# Designing a nanobody for a helical face of UPF0145 protein C1880_03110

The surface this nanobody covers is mainly one side of a helix, where charged and hydrophobic side chains lie close together, plus the edge of the nearby N-terminal strand. It belongs to UPF0145 protein C1880_03110 from the Terrabacteria group. All structures here are computed, and each verdict on whether binding rises, falls or holds is also a calculation, not a measurement.

Target sequence: MIVTSADVVPGQNVQVLGLVRGNIVTSRHIGRDMMAGMKELVGGEIKSYTEMTDQARTVAEDRMIAEAERLGADAVVAMRFSSGSINPGTIEMLAYGTAVKFV

Starting nanobody: QVQLQESGGGLVQAGGSLRLSCAVSGSFGEIRFRDWYRQAPGKQRELVASLLSFGIPTYADSVKGRFTITRDNAKNTVYLQMNSLKPEDTAVYYCHALLRGAGNSDRFEIYWGQGTQVTVSS

A model of the two together, with the target as the first chain:
């Protein structure tokens, strides 16, 4: 299965199967055990938050791909990530796109 | 070519235990997730347990507290430890995986194993 942020797959005509999405909700407080003994890096990066949000993007993308598989998709086009604060210390990571079949 | 090979199925008495294994072999970039599904005769295939990226496990309600999914990254193998087995757990168990294609591919590949029979007698 191809996953792309492009609106098309070059050289392919497509049938739209539907919108697909995956999400995860995570909390900075839940990540405390992962951050035990950690130090913030000098230079403005909070490495523990970088790792947490990377994991969230991966899980969200994987859940979106699983939905596309259930539809019989050959690709997900126009794929986007979106993140938002639900409340202080809690974020949602969303992956979404259009599942398509090659014709 | 990528292959998923299940093992560890068999016949066991109710209350017994089995450990299933699923080894991933072949050419691939990374393993994204691995699941266990089961299908009893005359029923639809159902999700039993998932091992999400980074080792996050999830379980169907019918197996919570009895089944445990784990992994050995060095062997590209996922395990399903099945304890306190019931006759209702009798099914063919399938390994299912999402992999990134070999190299820096933008392609994702989905594979199913051939299945392993688990039979729980009363």
């Amino acid at each position: 299965m191809i996953v792309t942020s492009a609106d098309v797959v070059p050289g392919q005509n497509v049938q739209v199967l539907g919108l697909v999405r995956g999400n995860i909700v995570t909390s900075r407080h839940i990540g405390r055990d992962m951050m035990a003994g950690m130090k913030e890096l000098v230079g403005g990066e909070i490495k523990s938050y970088t790792e947490m949000t990377d994991q969230a993007r991966t899980v969200a993308e994987d859940r979106m791909i699983a939905e596309a598989e259930r539809l019989g998709a050959d690709a997900v086009v126009a794929m986007r990530f979106s993140s938002g604060s639900i409340n202080p210390g809690t974020i949602e990571m969303l992956a979404y796109g259009t599942a398509v079949k090659f014709v | 070519q990528v292959q998923l090979q299940e093992s560890g199925g068999g016949l066991v008495q109710a209350g017994g235990s089995l450990r299933l294994s699923c080894a991933v072999s072949g050419s691939f970039g990374e393993i994204r997730f691995r699941d266990w599904y089961r299908q009893a005769p005359g029923k639809q295939r159902e999700l039993v347990a998932s091992l999400l990226s980074f080792g996050i496990p999830t379980y169907a309600d019918s197996v919570k507290g009895r089944f445990t999914i784990t992994r050995d990254n060095a062997k590209n193998t996922v395990y399903l430890q099945m304890n306190s087995l019931k006759p209702e757990d009798t099914a063919v168990y399938y390994c299912h995986a999402l992999l990134r294609g070999a190299g820096n591919s933008d392609r994702f590949e989905i594979y199913w194993g051939q299945g392993t029979q688990v039979t729980v007698s009363s």

Numbering is sequential along each chain and follows no antibody scheme. Mutations are always in the binder, and each variant is built on and compared with the current lead.

In the starting model, CDR1 and CDR2 rest on the target helix, with binder R32 forming salt bridges to target E61 and D62. CDR3 spans the later turns of the helix and the strand, where the backbone of binder F108 hydrogen-bonds to that of target M1.

## F33V and D106L

With F33V and D106L, predicted binding is improved, and this variant becomes the current lead. In CDR1, valine keeps the phenylalanine's contact with target D62. In CDR3, D106 only grazed the target strand, and leucine finds no regular partner. Binder F108 now also reaches target E61, and binder W112 hydrogen-bonds to target E69. Removing a negative charge near an acidic surface may help, but neither mutation is tested alone.

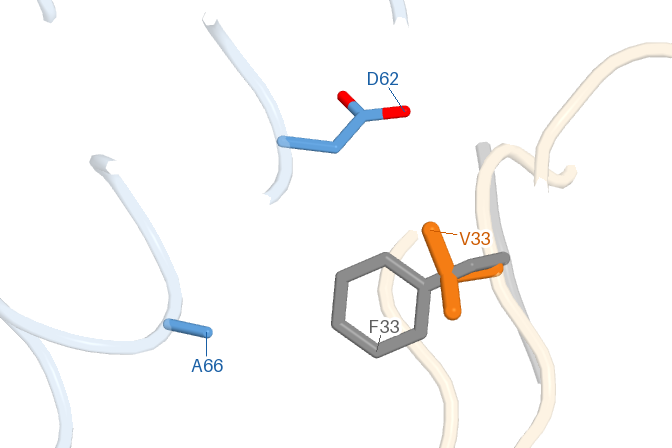
F33V beside target D62 and A66, with the old side chain in gray, the new one in orange and target residues in blue. Only one of the repeated predictions is pictured each time, with dashes for its possible hydrogen bonds; only those that persist from model to model count as bonds in the text.

## S53V, L98Y, R107Y and F108S

Combining S53V, L98Y, R107Y and F108S is predicted to be highly damaging. No reliable complex emerges, so only the old contacts can guide us. Valine cannot make S53's hydrogen bond to target D62, and serine is too small to cover target V3, E61 and I65 as F108 does. Either tyrosine could also contribute.

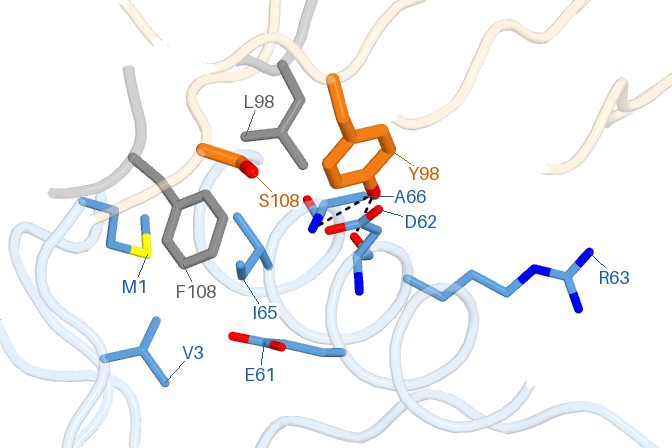
F108S and L98Y near target V3, E61, D62 and I65.

## R32K and L98P

R32K with L98P sharply reduces predicted binding and leaves the pose uncertain. Lysine keeps the charge but lacks arginine's broad guanidinium group, which suits the paired carboxylates of target E61 and D62. Proline removes the leucine lying against target D62 and I65 and may distort CDR3.

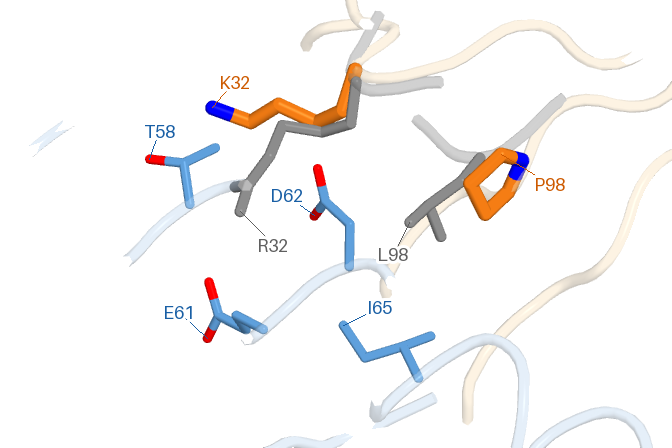
R32K and L98P overlaid on the lead's pose, near target E61, D62 and I65.

## R32Y and F54H

Under R32Y and F54H, predicted binding falls steeply, with no dependable pose. Tyrosine cannot form R32's salt bridges, and histidine offers a smaller, more polar ring where F54 rests against target Q55 and T58.

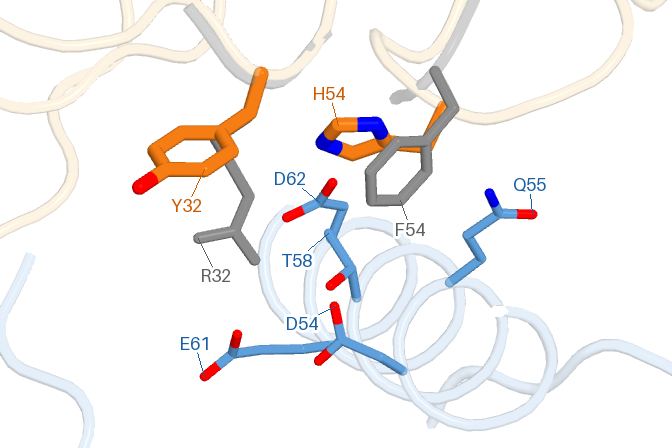
R32Y and F54H overlaid on the lead's pose, near target Q55, T58, E61 and D62.

## L52E and S53A

The CDR2 pair L52E and S53A is predicted to be advantageous and is carried forward. L52 lay against target V59, whereas glutamate forms a salt bridge with target R63. Alanine gives up the hydrogen bond to target D62, and binder W112 loses its bond to target E69. The new charge pairing plausibly outweighs these losses, though the two mutations are not separated.

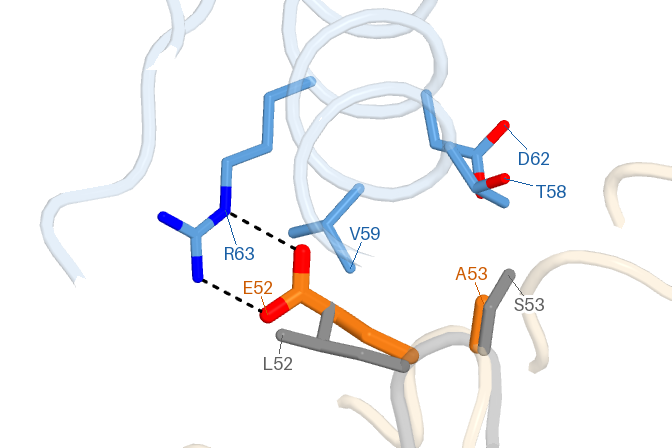
S53A and L52E near target V59, D62 and R63.

## I56L and F108V

I56L plus F108V is predicted to be very damaging. Binder I56 had only marginal contacts, which leucine loses. V108 retains the backbone bond to target M1 and still meets I65, but no longer reaches V3 or E61. The lost ring surface is the likelier cause, and the return of binder W112's hydrogen bond does not compensate.

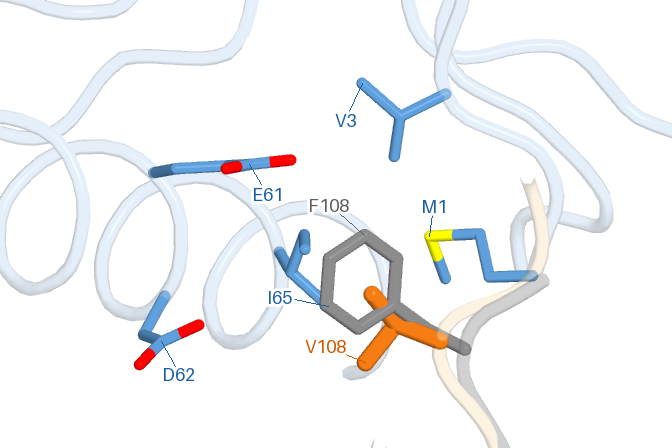
F108V near target M1, V3, E61 and I65.

## A102L and R107I

After A102L and R107I, predicted binding is essentially unchanged, so the lead stays. Position 102 makes no lasting contact with either side chain. Isoleucine largely gives up R107's contact with target I2, while binder L106 gains a backbone hydrogen bond to target V3. The arginine appears dispensable.

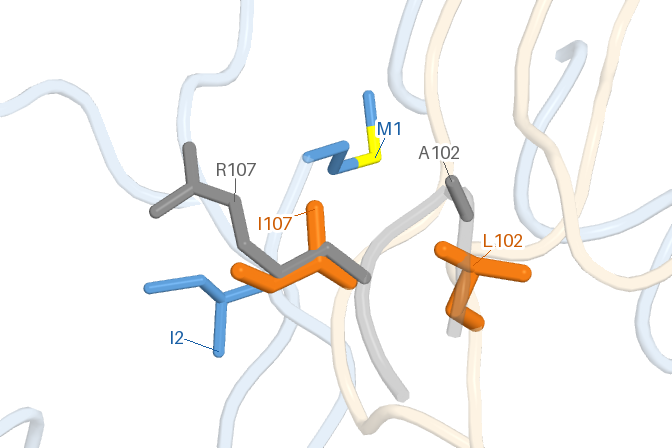
R107I and A102L, with target M1 and I2.

## F54Y, I56H, L98Y and F108L

Together, F54Y, I56H, L98Y and F108L greatly reduce predicted binding. Y54 preserves the old contacts, and H56 merely brushes target R63. Y98 leaves target D62 but keeps I65, adds A66 and hydrogen-bonds to E69. L108 retains only its backbone bond, which again suggests that ring packing is hard to replace.

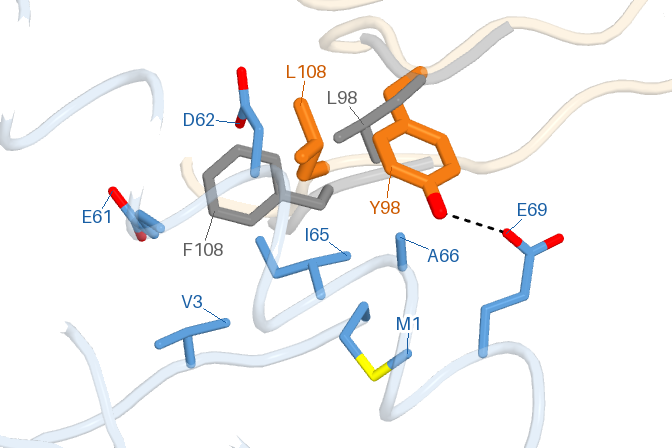
F108L and L98Y near target V3, D62, I65, A66 and E69.

## E52L, G101D, F108Y and I110T

The set E52L, G101D, F108Y and I110T is predicted to be strongly damaging. L52 trades the salt bridge with target R63 for contact with V59, and D101 stays off the interface. Y108 keeps most of the ring's packing and hydrogen-bonds to target E61, while T110 hydrogen-bonds to target E69. Those bonds may not repay the lost salt bridge and the cost of stripping water from the carboxylates.

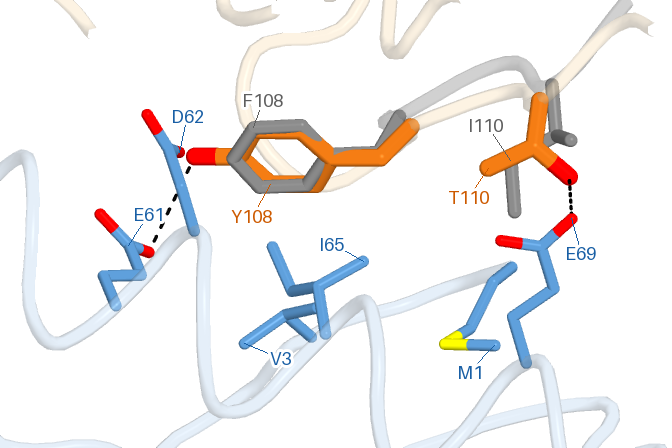
F108Y and I110T near target V3, E61, I65 and E69.

## S105L and I110T

S105L with I110T reduces predicted binding. Position 105 stays clear of the target. Threonine again adds a hydrogen bond to target E69, and binder L106 and E109 gain bonds to the strand's backbone. However, binder R32 loses contact with target T58, and F108 with target E61. Position 110 may need hydrophobic bulk more than a polar partner for E69.

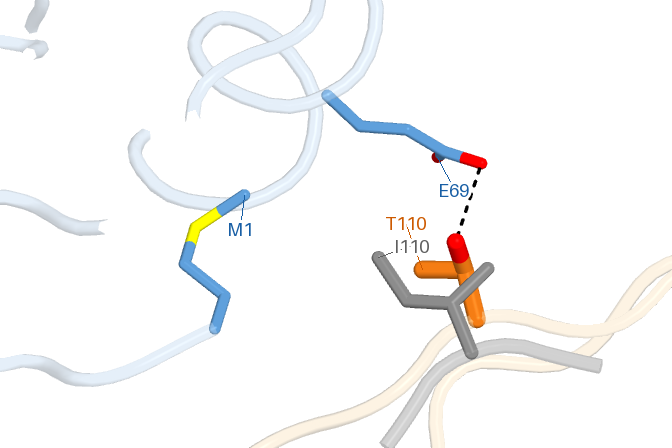
I110T near target M1 and E69.

## L98I and R107L

L98I and R107L are predicted to be tolerated, without displacing the lead. I98 shifts from target D62 to A66 while keeping I65, so either aliphatic side chain seems to serve. L107 only skims target M1 and I2, and binder L106 again bonds to the backbone of target V3.

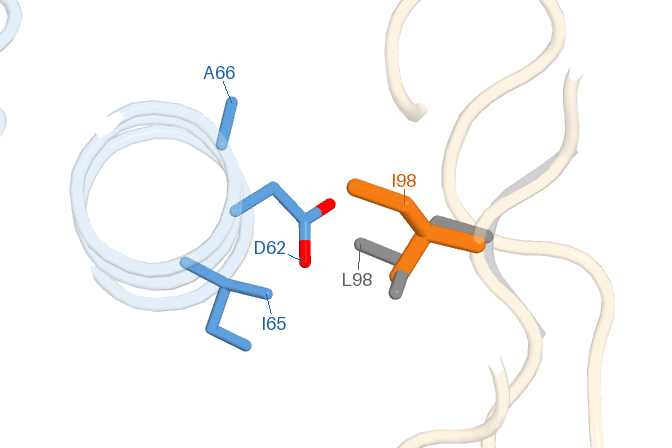
L98I near target D62, I65 and A66.

## R32K and F108I

For R32K and F108I, predicted binding is severely reduced and no credible pose remains. The variant replaces both the arginine that bridges target E61 and D62 and the ring that spans strand and helix. Either change could be responsible.

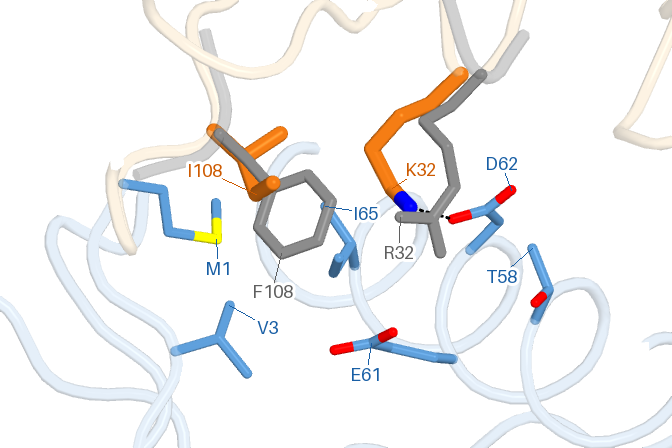
F108I and R32K overlaid on the lead's pose, near target V3, E61, D62 and I65.

## H96V, R107W, F108Y and I110W

Introducing H96V, R107W, F108Y and I110W is predicted to be highly damaging, and the binder cannot be placed reliably. Valine cannot reproduce H96's hydrogen bond to target E69. The tryptophans may also crowd CDR3 where R107 and I110 met target I2 and E69.

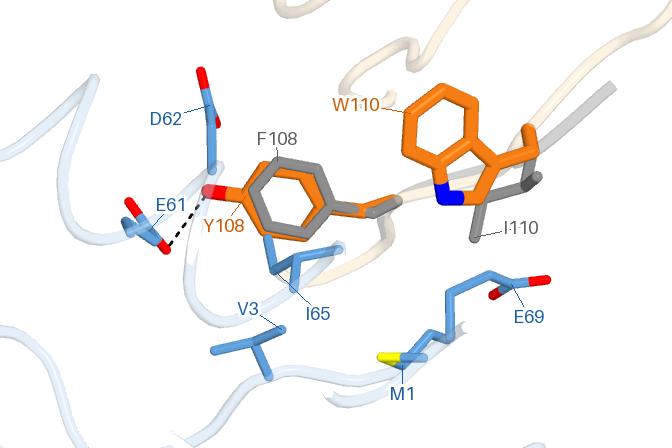
F108Y and I110W near target V3, E61, I65 and E69.

## A53S and I110V

With A53S and I110V, predicted binding is reduced. Serine does not recover its original hydrogen bond to target D62, and it loses alanine's light contacts. Valine still meets target E69, with one carbon fewer. Poorer packing is possible, but the contacts offer little explanation.

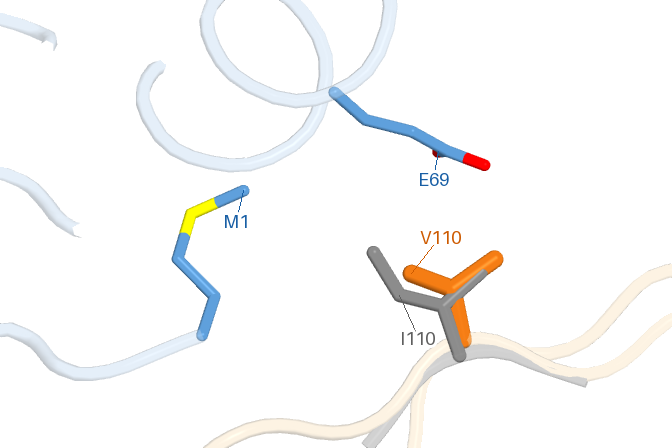
I110V near target M1 and E69.

## R32I, A53F, F54S and E109F

R32I, A53F, F54S and E109F cause a large drop in predicted binding, with no trustworthy pose. Isoleucine removes R32's charge, serine removes the ring against target Q55 and T58, and F53 may be too bulky so near the helix. Binder E109 had only grazed target M1.

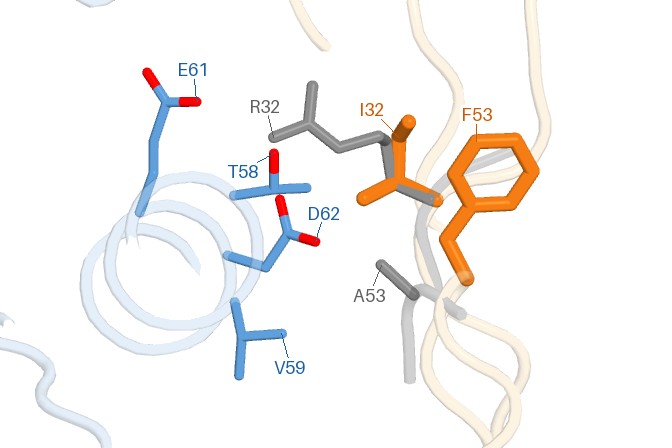
R32I and A53F overlaid on the lead's pose, near target T58, V59, E61 and D62.

## E52L, S105P, R107I and I110T

The combination E52L, S105P, R107I and I110T is predicted to be very damaging. L52 forfeits the salt bridge to target R63, and T110 bonds to target E69 while binder F108 slips off target E61. P105 and I107 make little or no contact. Both I110T variants that include E52L fare worse than the one retaining E52, which supports a role for the salt bridge.

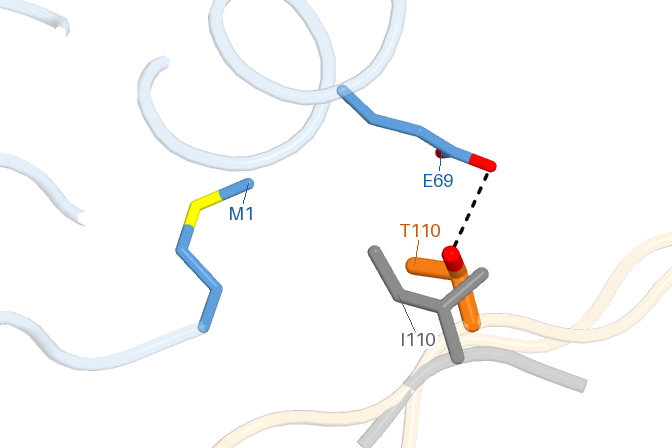
I110T alongside target M1 and E69.

## F108H and E109N

F108H with E109N lowers predicted binding, though less than the other variants that alter F108. Histidine keeps the backbone bond and the contacts with target V3 and I65, losing only E61. N109 drops a marginal contact with target M1. A flat, polar ring may be a partial substitute for phenylalanine.

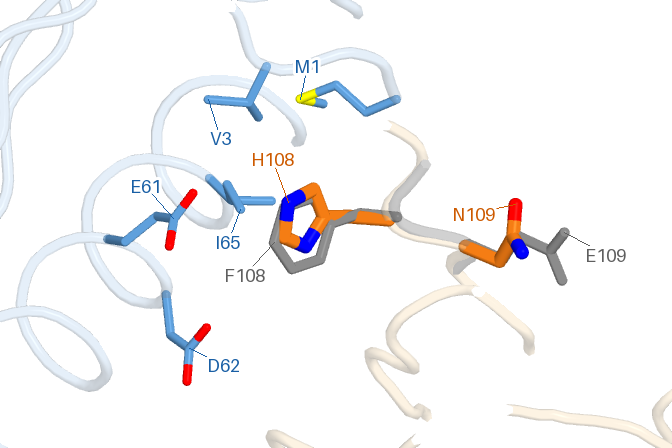
F108H and E109N near target M1, V3, E61 and I65.

## G29F, R34M, P57A and T58S

G29F, R34M, P57A and T58S are together predicted to be advantageous, giving a new lead. None of these CDR1 and CDR2 positions holds a contact with the target before or after, but neighbouring binder I56 now rests against target V59. The loops may be subtly reshaped, although the contacts cannot show which mutation matters.

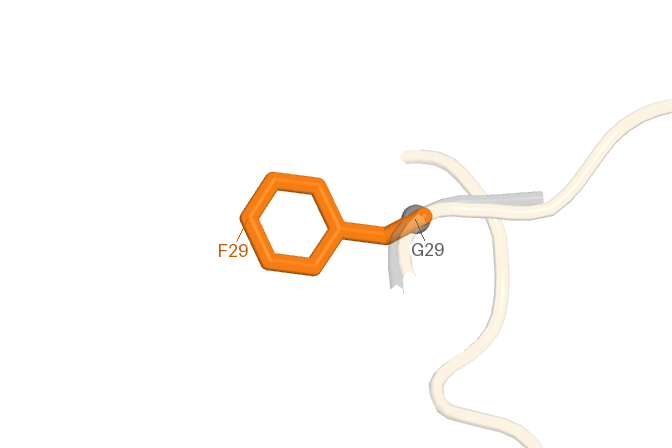
G29F, with no target residue close enough to be drawn.

## R32P, E52R, L106T and R107N

With R32P, E52R, L106T and R107N, predicted binding is greatly reduced and the pose is unresolved. Proline eliminates the salt bridges to target E61 and D62, while R52 would put a positive charge opposite target R63. These changes probably matter more than those at 106 and 107, which lie along the strand.

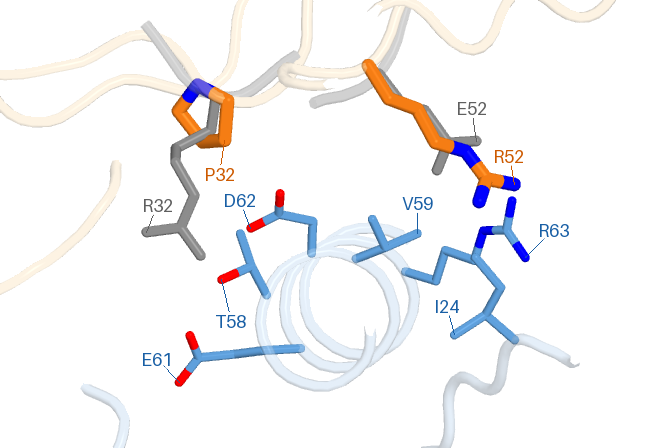
E52R and R32P overlaid on the lead's pose, near target E61, D62 and R63.

## The final design

The best design overall carries F33V, D106L, L52E, S53A, G29F, R34M, P57A and T58S. Its predicted binding is much improved over the start, with moderate confidence in the modelled interface.

Final nanobody: QVQLQESGGGLVQAGGSLRLSCAVSGSFFEIRVMDWYRQAPGKQRELVASLEAFGIASYADSVKGRFTITRDNAKNTVYLQMNSLKPEDTAVYYCHALLRGAGNSLRFEIYWGQGTQVTVSS

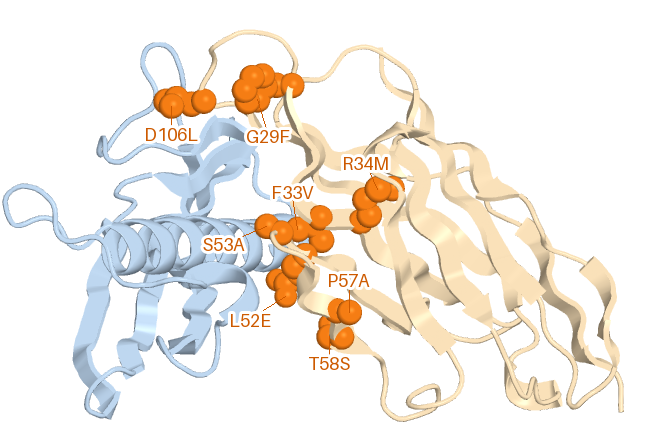
The final complex, with the target in pale blue, the binder in pale orange and side chains that differ from the start as orange spheres.

## What this target wants from a binder

Because every variant changes several residues, these preferences are inferences. The predictions favor matching the helix's charges, with arginine at binder position 32 for target E61 and D62, and glutamate at 52 for target R63. They also favor phenylalanine at 108, covering target V3, E61 and I65 while its backbone pairs with M1.

Around that core, the favored binder has leucine or isoleucine at 98 for target I65, and H96 and I110 against target E69. F54 and I56 cover target Q55, T58 and V59, with a small alanine at 53. Binder positions 102 and 107 look more permissive.

The predictions argue against replacing R32, even with lysine, against removing or reversing the charge at 52, and against losing the ring at 108. They also disfavor trading hydrophobic bulk at 110 for an extra hydrogen bond.